# Fitting an antibody to an NfeD-like domain

The starting design was an antibody Fv set against the loops and short strand segments of an NfeD-like C-terminal domain-containing protein from Oscillatoriales. All structures and binding effects here were computed, and none was measured.

Target: MISWFKRSDQPNHMFTCSSVQLFPTAVPGTVAEAICPGQTGWVKCQGSFWKAKLYNSSGEITLEPNQTIRAVGREGITLLVIAES

Starting design: VH: EVQLQESGPSLVKPSQTLSLTCSVTGDSITSKSYSWIRKFPGNKLEYMGYIFSKRSKYYHPSLKSRISITRDTSKNQYYLQLNSVTTEDTATYYCARKTFDYWGQGTSVTVSS VL: DIVLTQSPATLSVTPGDSVSLSCRASQSIVDLLHWYQQKSHESPRLLIKYASTLLSGIPSRFSGSGSGTDFTLSINSVETEDFGMYFCQQGLQQPITFGGGTKLEIK

This is the structural model for those sequences.
């Protein structure tokens, strides 16, 4: 996952269909801007800020600033995150 | 050291509300998420939900219509309310930090007429 | 819901035996698989987080491996204090779910 955060190497990313790509290992981070159901926010992972949305949201979970999370995958350039467990 | 302790009634009648308190010492509840878990007879564990804040919480779908998890940061406590209980809610109830590294001792609750 | 299937349901062993407990997920859970021990009349105790990370204070005879759907908890040379229930838990997707458990008992 380090290489993904340092450099996104997506061939033809302008034409990439939206599909979920799970990481081999979850990456810890924290919420920078609230992530509401169905909406993107921002997280800090590995010293950098990334757009993020909830992974498989049930529609009632909001992630608030400073809440710990794990990045478990991506959809395009957006990280998919869960609350730390 | 972080310590969690559940308190509340051990016997509740059907259709009543089960109310439990988790008291946390050695940690501030404002910076962490806290959970309720229950273990049914027969060793089945069920995650009930968590709270980080009023806006950041989760309830298990099967309980969503009757569960409430709240907190009082001035008392460093968080609470479980489970409405309209039946005998199927008989279980040992645990509070735990959401990372599950610290658990309370558990409190046994029987729902019986 | 993600179903976790633990096998075997019961392991009867003699102290000194080495054992492996299986947890299989109905879909990939990345490495978000955690292992707990629960002895009679005690609270669950977290042994291993994220498939393979041993918590501080847990004896080194415990180890975990796996990713995706197939996970293993291993105990090298079981000791008498190790008997009890072992549960796996996935942390990827709500609702968070637990396996049905494996009972480790003395033969």
């Amino acid at each position: 996952m380090i290489s993904w955060f340092k450099r996104s190497d997506q061939p033809n990313h302008m034409f990439t269909c939206s599909s979920v790509q799970l990481f081999p290992t979850a990456v810890p981070g924290t919420v920078a801007e609230a992530i509401c159901p169905g909406q993107t926010g921002w997280v800090k992972c590995q010293g950098s800020f990334w757009k993020a949305k909830l992974y498989n949201s049930s529609g009632e979970i909001t992630l608030e600033p400073n809440q710990t999370i794990r990045a478990v995958g991506r959809e395009g350039i957006t990280l998919l995150v869960i609350a730390e467990s | 050291e972080v310590q969690l302790q559940e308190s509340g009634p051990s016997l509740v009648k059907p259709s009543q509300t089960l109310s439990l308190t988790c008291s946390v010492t050695g940690d501030s509840i404002t910076s962490k998420s806290y959970s309720w878990i229950r273990k049914f007879p027969g060793n089945k564990l069920e995650y009930m939900g968590y709270i980080f804040s009023k806006r950041s919480k989760y309830y298990h779908p099967s309980l969503k219509s009757r569960i409430s998890i709240t907190r009082d940061t001035s008392k460093n406590q968080y609470y479980l309310q489970l409405n309209s209980v039946t005998t199927e809610d008989t279980a040992t109830y645990y509070c735990a930090r959401k990372t599950f590294d610290y658990w309370g001792q558990g409190t046994s609750v029987t729902v019986s007429s | 819901d993600i179903v976790l299937t633990q096998s075997p349901a019961t392991l009867s062993v003699t102290p000194g035996d080495s054992v492996s407990l299986s947890c299989r997920a109905s879909q990939s859970i990345v490495d978000l698989l955690h292992w707990y021990q629960q002895k009679s009349h005690e609270s669950p105790r977290l042994l291993i987080k994220y498939a393979s990370t041993l918590l501080s204070g847990i004896p080194s005879r415990f180890s975990g491996s796996g990713s995706g759907t197939d996970f293993t908890l291993s105990i090298n040379s079981v000791e008498t204090e190790d008997f009890g229930m072992y549960f796996c838990q996935q942390g990827l997707q709500q609702p968070i779910t637990f396996g049905g458990g494996t009972k480790l008992e003395i033969k």

Numbering runs sequentially along each chain, without an antibody scheme. The heavy-chain CDR-H2 loop lay along target Ile61 to Gln67, and CDR-H3 reached the target's C-terminus. On the light-chain side, CDR-L1 covered target Leu22 to Ala26, CDR-L2 met Arg70 and Glu84, and CDR-L3 sat against Tyr55, Asn56 and Val72.

Each candidate was built on and compared with the reference, the best design up to that point.

## CDR-H2 and the light-chain loops

The first candidate combined heavy-chain F52S and Y58S with light-chain V30W. Phe52 had rested on target Glu64 and Gln67, Tyr58 on Ile61, and Val30 on Leu22, Pro24 and Thr25. A large loss of binding was predicted, and no reliable pose emerged. Removing aromatic surface on one side while crowding the other may have been too disruptive.

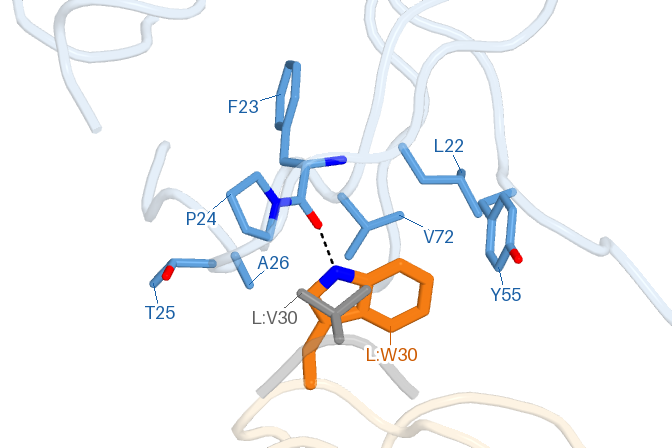
Light-chain V30W near target Leu22, Pro24 and Thr25, with the old side chain gray, the new one orange and target residues blue. Dashes in these pictures mark polar contacts in a single prediction; a bond that most other predictions lack is treated as absent in the text.

Heavy-chain F52E came next, with light-chain L32Y, replacing a leucine that touched target Ala26 and Ile82. This candidate was predicted to bind far worse. Tyr32 shifted to Arg70 and Val72, Glu52 found no lasting partner, and CDR-H2 lost hydrogen bonds to Glu64 and Gln67. An acid near target Glu64 may have been repelled.

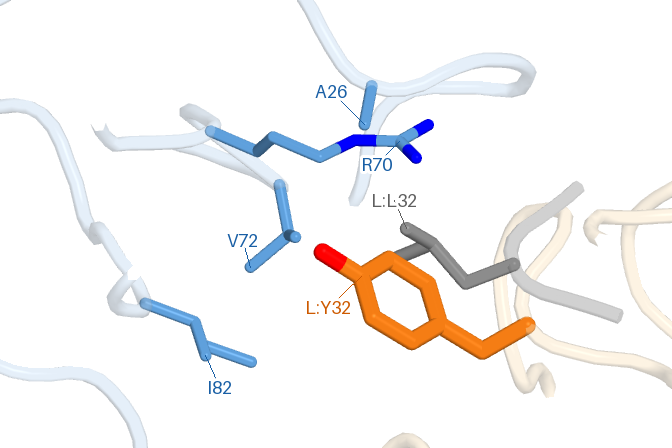
Light-chain L32Y among target Ala26, Arg70, Val72 and Ile82.

Heavy-chain F52L changed the same phenylalanine, alongside light-chain Q94D, where the glutamine had grazed target Ile61. The pair was predicted to strengthen binding and became the reference. Both new side chains made only light contact, but heavy-chain Lys57 gained a backbone hydrogen bond to target Glu60, heavy-chain Thr99 met Ser85, and light-chain Gln93 bonded to Tyr55. Although the bonds to Glu64 and Gln67 were lost, a smaller hydrophobe may have let the Fv settle better.

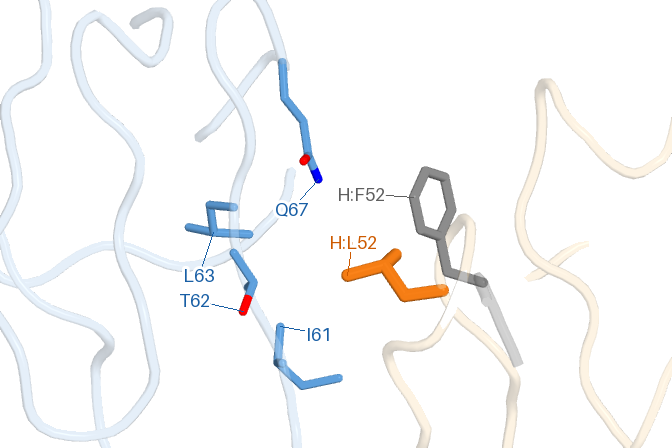
Heavy-chain F52L near target Ile61, Thr62, Leu63 and Gln67, with the old binder laid onto the new pose.

## CDR-L3 and its surroundings

Light-chain S28Q and L92I altered a serine that brushed target Leu22 and a leucine seated on Tyr55 and Val72. Predicted binding was about the same, so the reference stayed. Both positions kept their partners, suggesting that isoleucine could cover this hydrophobic patch too.

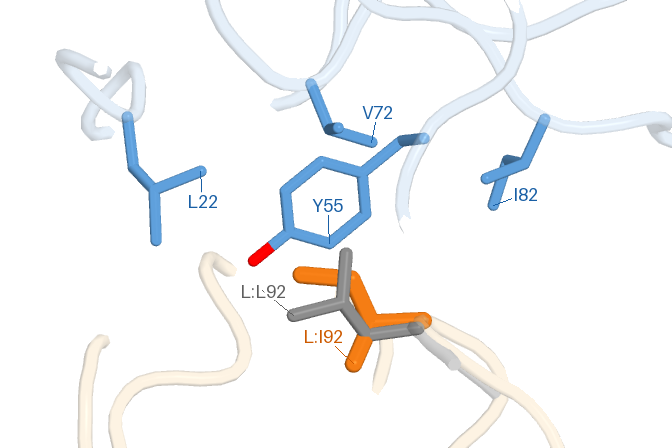
Light-chain L92I beside target Tyr55 and Val72.

Heavy-chain T99N was joined by light-chain G91W and D94N. Thr99 had leaned on target Ser85, Gly91 had skimmed Ile82, and Asp94 had lain loosely along Asn56 to Gly59. The combination was computed to be neutral and was not kept. Trp91 met Ser85 as Asn99 eased away, and Asn94 hydrogen-bonded to Ser58. Such gains may only have offset the loss of heavy-chain Tyr50's contact with target Ile61.

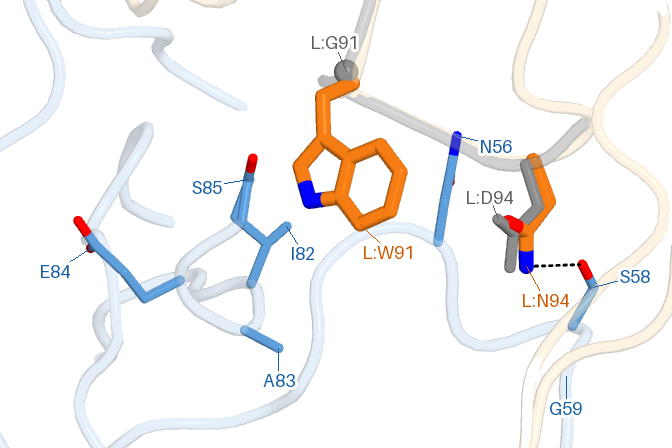
Light-chain D94N and G91W with target Ser58, Ile82 and Ser85.

Another candidate carried heavy-chain S56Y with light-chain L32F and G91L. Ser56 had hydrogen-bonded to the backbone of target Glu60 and Thr62 and touched Ile61, Leu32 had covered Val72 and Ile82, and Gly91 had lain near Ile82. The set was expected to reduce affinity sharply. It could not be docked with confidence, perhaps because the added bulk held the surfaces apart.

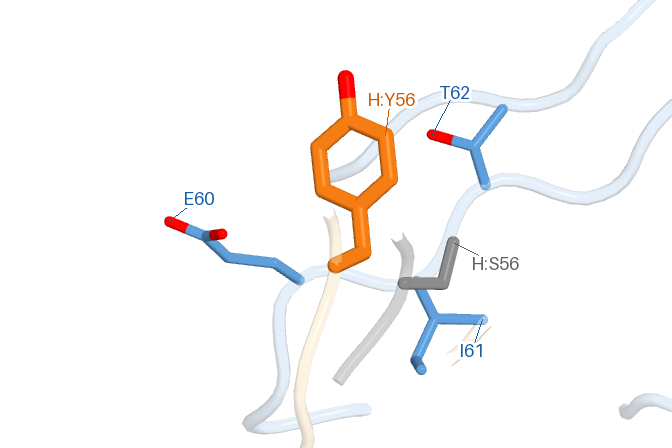
Heavy-chain S56Y near target Glu60, Ile61 and Thr62, with the variant laid onto the earlier design's pose.

Heavy-chain F100L changed a residue with no regular target contact, while light-chain D94L replaced the aspartate beside target Asn56 to Gly59. The result was a predicted loss. Leu100 stayed clear of the target, Leu94 only grazed Ser58 and Ile61, and light-chain Gln93 lost its bond to Tyr55. This polar loop may be a poor neighbor for leucine.

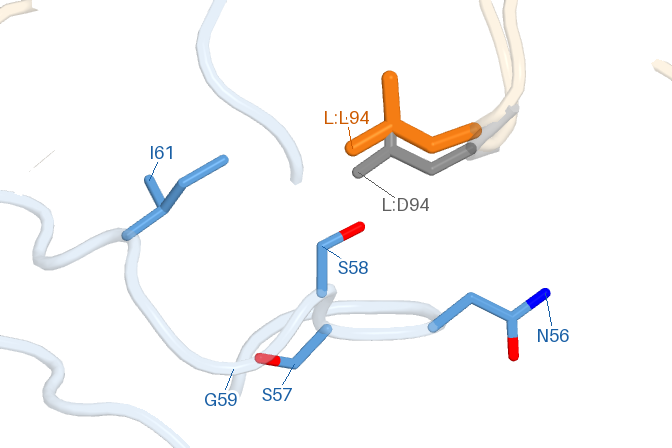
Light-chain D94L along target Asn56 to Gly59 and Ile61.

Light-chain S28N and L92E returned to the serine near target Leu22 and the leucine on Tyr55 and Val72. They were computed to be strongly unfavorable, leaving the pose uncertain. Burying a carboxylate against a hydrophobic patch is costly, which makes Glu92 the likelier cause.

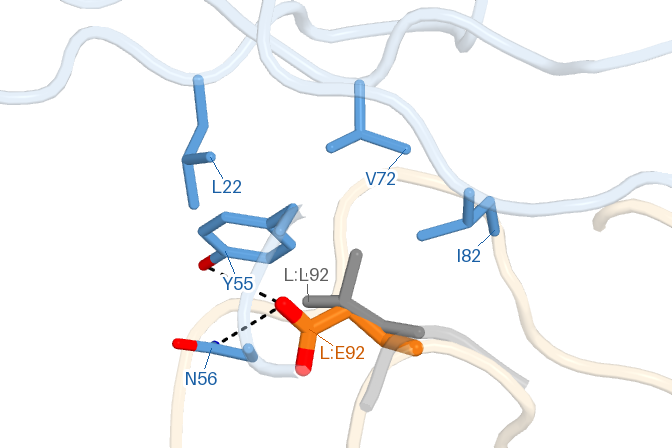
Light-chain L92E facing target Tyr55 and Val72.

## Around target Arg70 and Ile61

Heavy-chain Y50W accompanied light-chain Y50R and D94E. The heavy-chain tyrosine had touched target Ile61, the light-chain tyrosine had lain on Arg70 and bonded to the Ser85 backbone, and Asp94 had bordered Ser58. Little change in affinity was predicted, and the reference stood. Trp50 lost contact and Glu94 remained peripheral. Arg50 formed a salt bridge with Glu84 but sat close to Arg70, so attraction and repulsion may have cancelled.

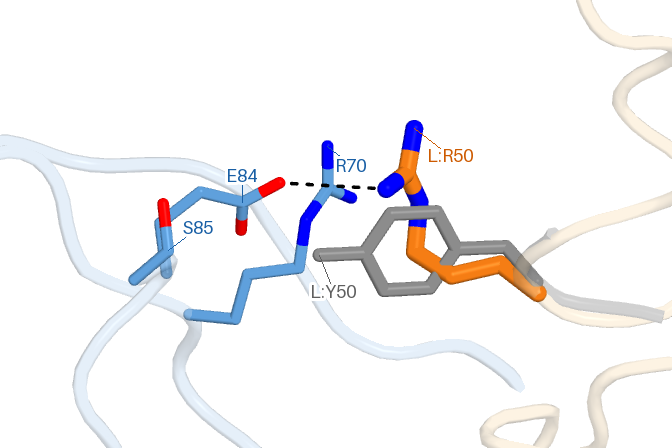
Light-chain Y50R with target Arg70, Glu84 and Ser85.

Heavy-chain S56D and light-chain Y50D put acids in place of the serine along target Glu60 to Thr62 and the tyrosine on Arg70. Predicted binding again held level, and neither was kept. Asp50 formed a salt bridge with Arg70, and Asp56 bonded to Glu60 through its backbone. Lost hydrophobic contacts with target Ile61 and Ile82 may have absorbed any benefit.

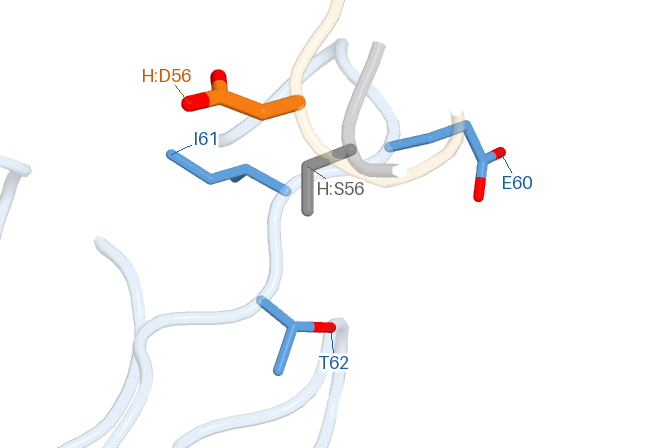
Heavy-chain S56D beside target Glu60, Ile61 and Thr62.

Light-chain D31E lengthened an aspartate that touched target Thr25 and bonded to the Ala26 backbone, while light-chain Y50F removed the hydroxyl from the tyrosine on Arg70. This pair was predicted to weaken binding greatly. Glu31 kept its partners and added a salt bridge to Arg70, while Phe50 lost the bond to Ser85. The contacts did not explain so large a drop.

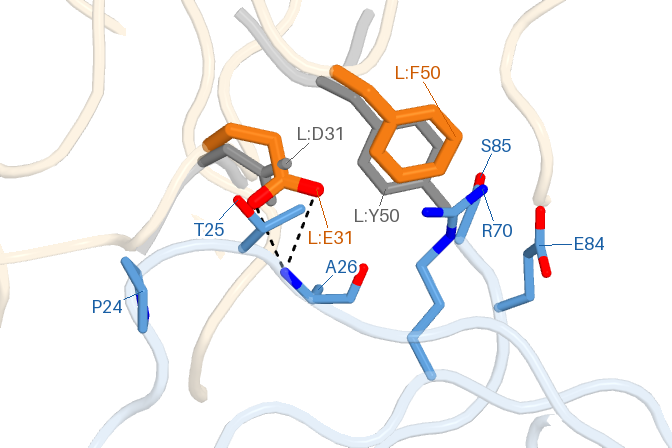
Light-chain D31E and Y50F near target Thr25, Ala26, Arg70 and Ser85.

Light-chain Y50F was also paired with heavy-chain Y50A, which removed the ring touching target Ile61. The candidate was predicted to bind worse. Phe50 stayed on Arg70, Ala50 fell out of reach, and heavy-chain Lys57 lost its bond to Glu60. A new salt bridge from heavy-chain Lys54 to target Glu64 apparently did not compensate.

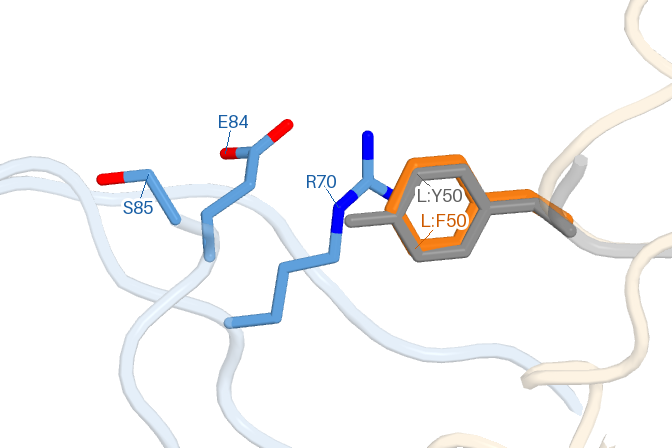
Light-chain Y50F with target Arg70, Glu84 and Ser85.

## CDR-L3, CDR-L1 and the heavy-chain loops

Heavy-chain S56I came with light-chain G91I and Q93Y. Ser56 had bonded to the target backbone, Gly91 had skimmed Ile82, and Gln93 had hydrogen-bonded to Tyr55 and Asn56. A steep predicted loss followed. Ile56 touched Glu60 and Ile61 without hydrogen bonding, Tyr93 held only Tyr55, and Ile91 made little contact. The missing polar interactions plausibly contributed.

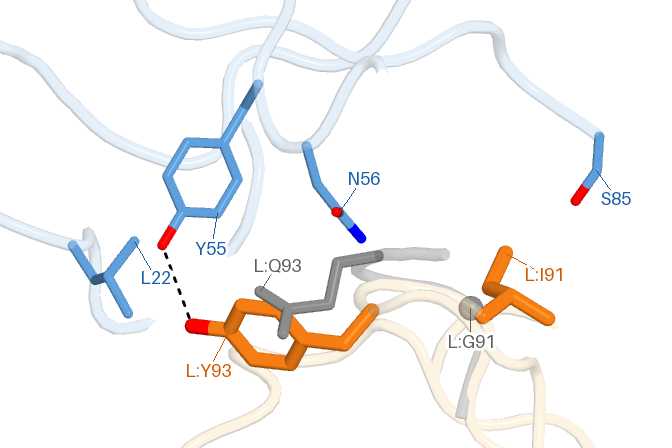
Light-chain Q93Y and G91I near target Tyr55, Asn56 and Ser85.

Light-chain D31I and G91V replaced the aspartate bonded to target Ala26 and the glycine near Ile82. They were computed to be highly unfavorable, and no dependable pose was found. Isoleucine's side chain cannot hydrogen-bond, and valine may have strained CDR-L3, though bulk alone was an unlikely cause given that tryptophan had been tolerated there.

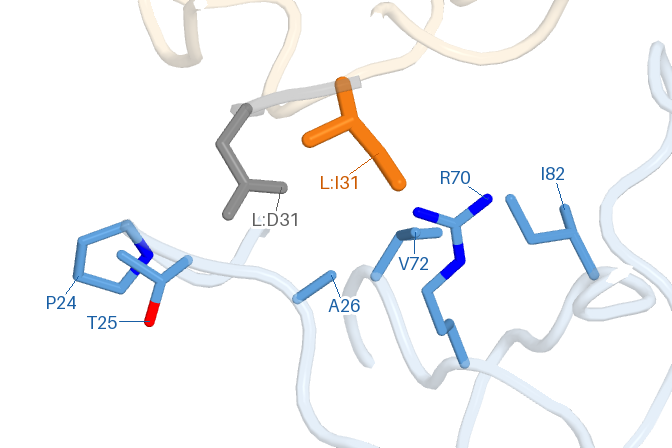
Light-chain D31I near target Thr25, Ala26 and Arg70.

Light-chain V30I and Y50W enlarged the valine on target Leu22, Thr25 and Ala26 and the tyrosine on Arg70. The pair was expected to reduce affinity. Ile30 reached Pro24 and Val72, while Trp50 spread across Arg70 and Glu84 without the bond to Ser85. Broader contact evidently did not mean a better fit.

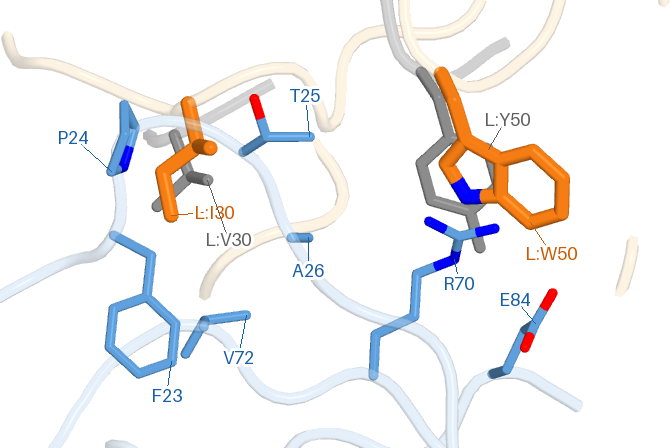
Light-chain V30I and Y50W with target Pro24, Thr25, Arg70, Val72 and Glu84.

Heavy-chain K54S and light-chain I29V shortened residues that had no persistent target contact. Together they gave a predicted gain and became the reference. Ser54 hydrogen-bonded to the target Thr62 backbone and touched Glu64, while Val29 stayed off the target. Heavy-chain Lys98 also bonded to the Ala83 backbone, and light-chain Tyr50 to Arg70. The short serine may have reached backbone that lysine could not use.

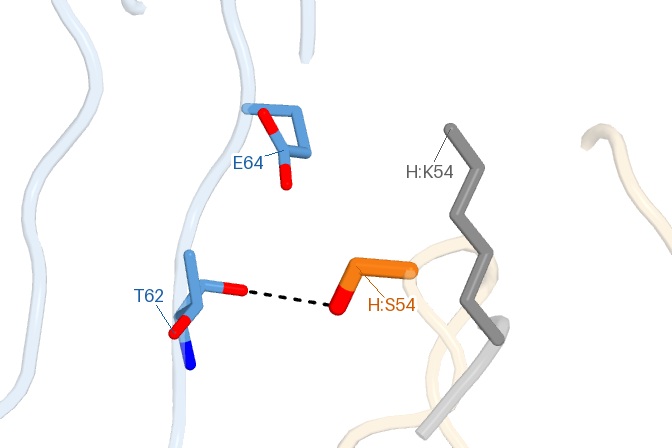
Heavy-chain K54S beside target Thr62 and Glu64.

Heavy-chain F100L reappeared with light-chain S28Y and Y50L. Phe100 had been away from the target, Ser28 had brushed Leu22, and Tyr50 now hydrogen-bonded to Arg70 and Glu84. This candidate was predicted to bind better and took over as the reference. Tyr28 lay against Leu22 and bonded to the Phe23 backbone, Leu50 touched Arg70 without polar bonds, and Leu100 still made no contact. The wider CDR-L1 grip was a plausible source of the gain, though no substitution was tested alone.

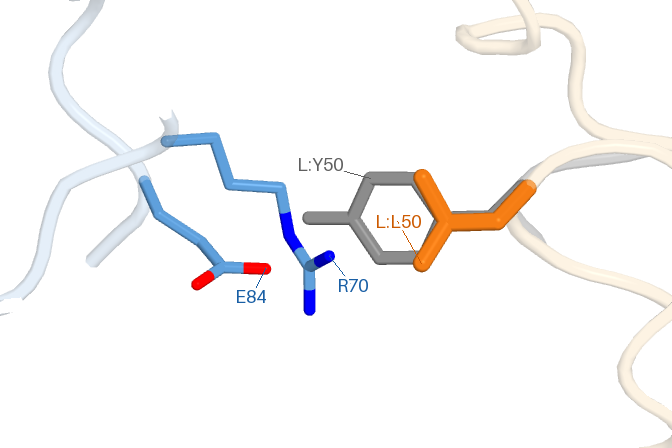
Light-chain Y50L beside target Arg70 and Glu84.

Heavy-chain S33P and Y58D changed a serine bonded to the target Ser85 backbone and a tyrosine grazing Ile61. Binding was predicted to be much weaker. Asp58 touched Ile61, but Pro33 lost contact, and heavy-chain Leu52 and Ser54 let go of Ala83, Thr62 and Glu64. Proline cannot donate a hydrogen bond, and the pair may have displaced CDR-H2.

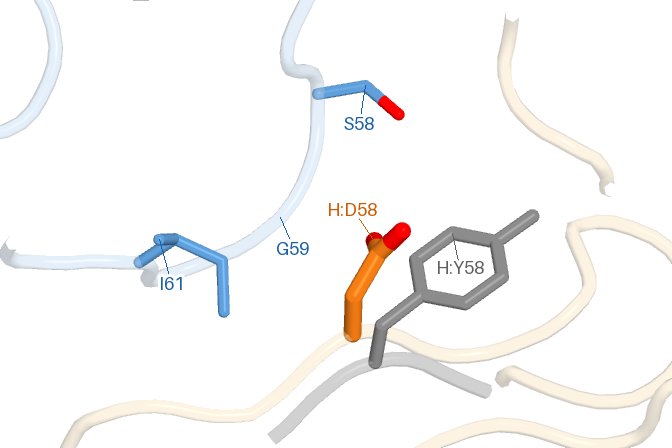
Heavy-chain Y58D near target Ser58, Gly59 and Ile61.

## What this target wants

The best design carried heavy-chain F52L, K54S and F100L with light-chain S28Y, I29V, Y50L and Q94D. It was predicted to bind far better than the start, with a confidently modelled interface.

Final design: VH: EVQLQESGPSLVKPSQTLSLTCSVTGDSITSKSYSWIRKFPGNKLEYMGYILSSRSKYYHPSLKSRISITRDTSKNQYYLQLNSVTTEDTATYYCARKTLDYWGQGTSVTVSS VL: DIVLTQSPATLSVTPGDSVSLSCRASQYVVDLLHWYQQKSHESPRLLIKLASTLLSGIPSRFSGSGSGTDFTLSINSVETEDFGMYFCQQGLQDPITFGGGTKLEIK

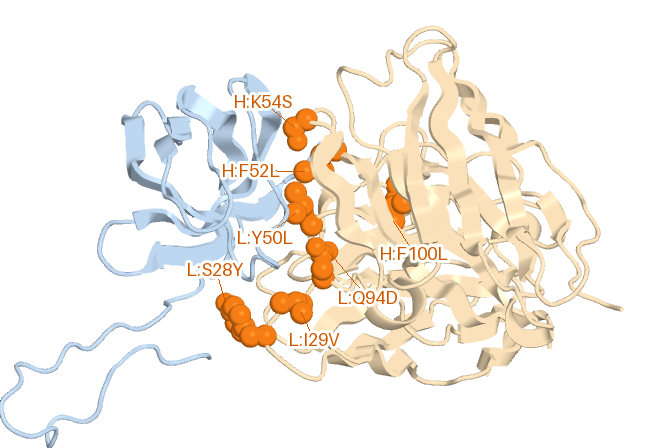
The final complex, with the target pale blue, the binder pale orange and side chains that differ from the start shown as orange spheres.

Because substitutions always came in groups, the lessons for each position are inferences. The predictions favor small polar residues where the target exposes backbone: heavy-chain Ser54 and Ser56 at Thr62, heavy-chain Ser33 at Ser85, and light-chain Asp31 at Ala26. Longer polar side chains served at heavy-chain Lys98, reaching Ala83, and light-chain Gln93, reaching Asn56.

They favor moderately sized hydrophobes elsewhere: heavy-chain Leu52 against target Ile61 and Ala83, light-chain Val30 and Leu32 across Leu22, Ala26, Val72 and Ile82, and leucine or isoleucine at light-chain 92 over Tyr55. Light-chain Tyr28 suited the Leu22 edge, and light-chain Leu50 sufficed against Arg70.

The predictions argue against polar residues at heavy-chain 52, bulky ones at heavy-chain 56, aromatics at light-chain 32, branched aliphatics at light-chain 91 and an acid at light-chain 92. Salt bridges alone look like a poor goal, since no candidate that added one was predicted to bind better.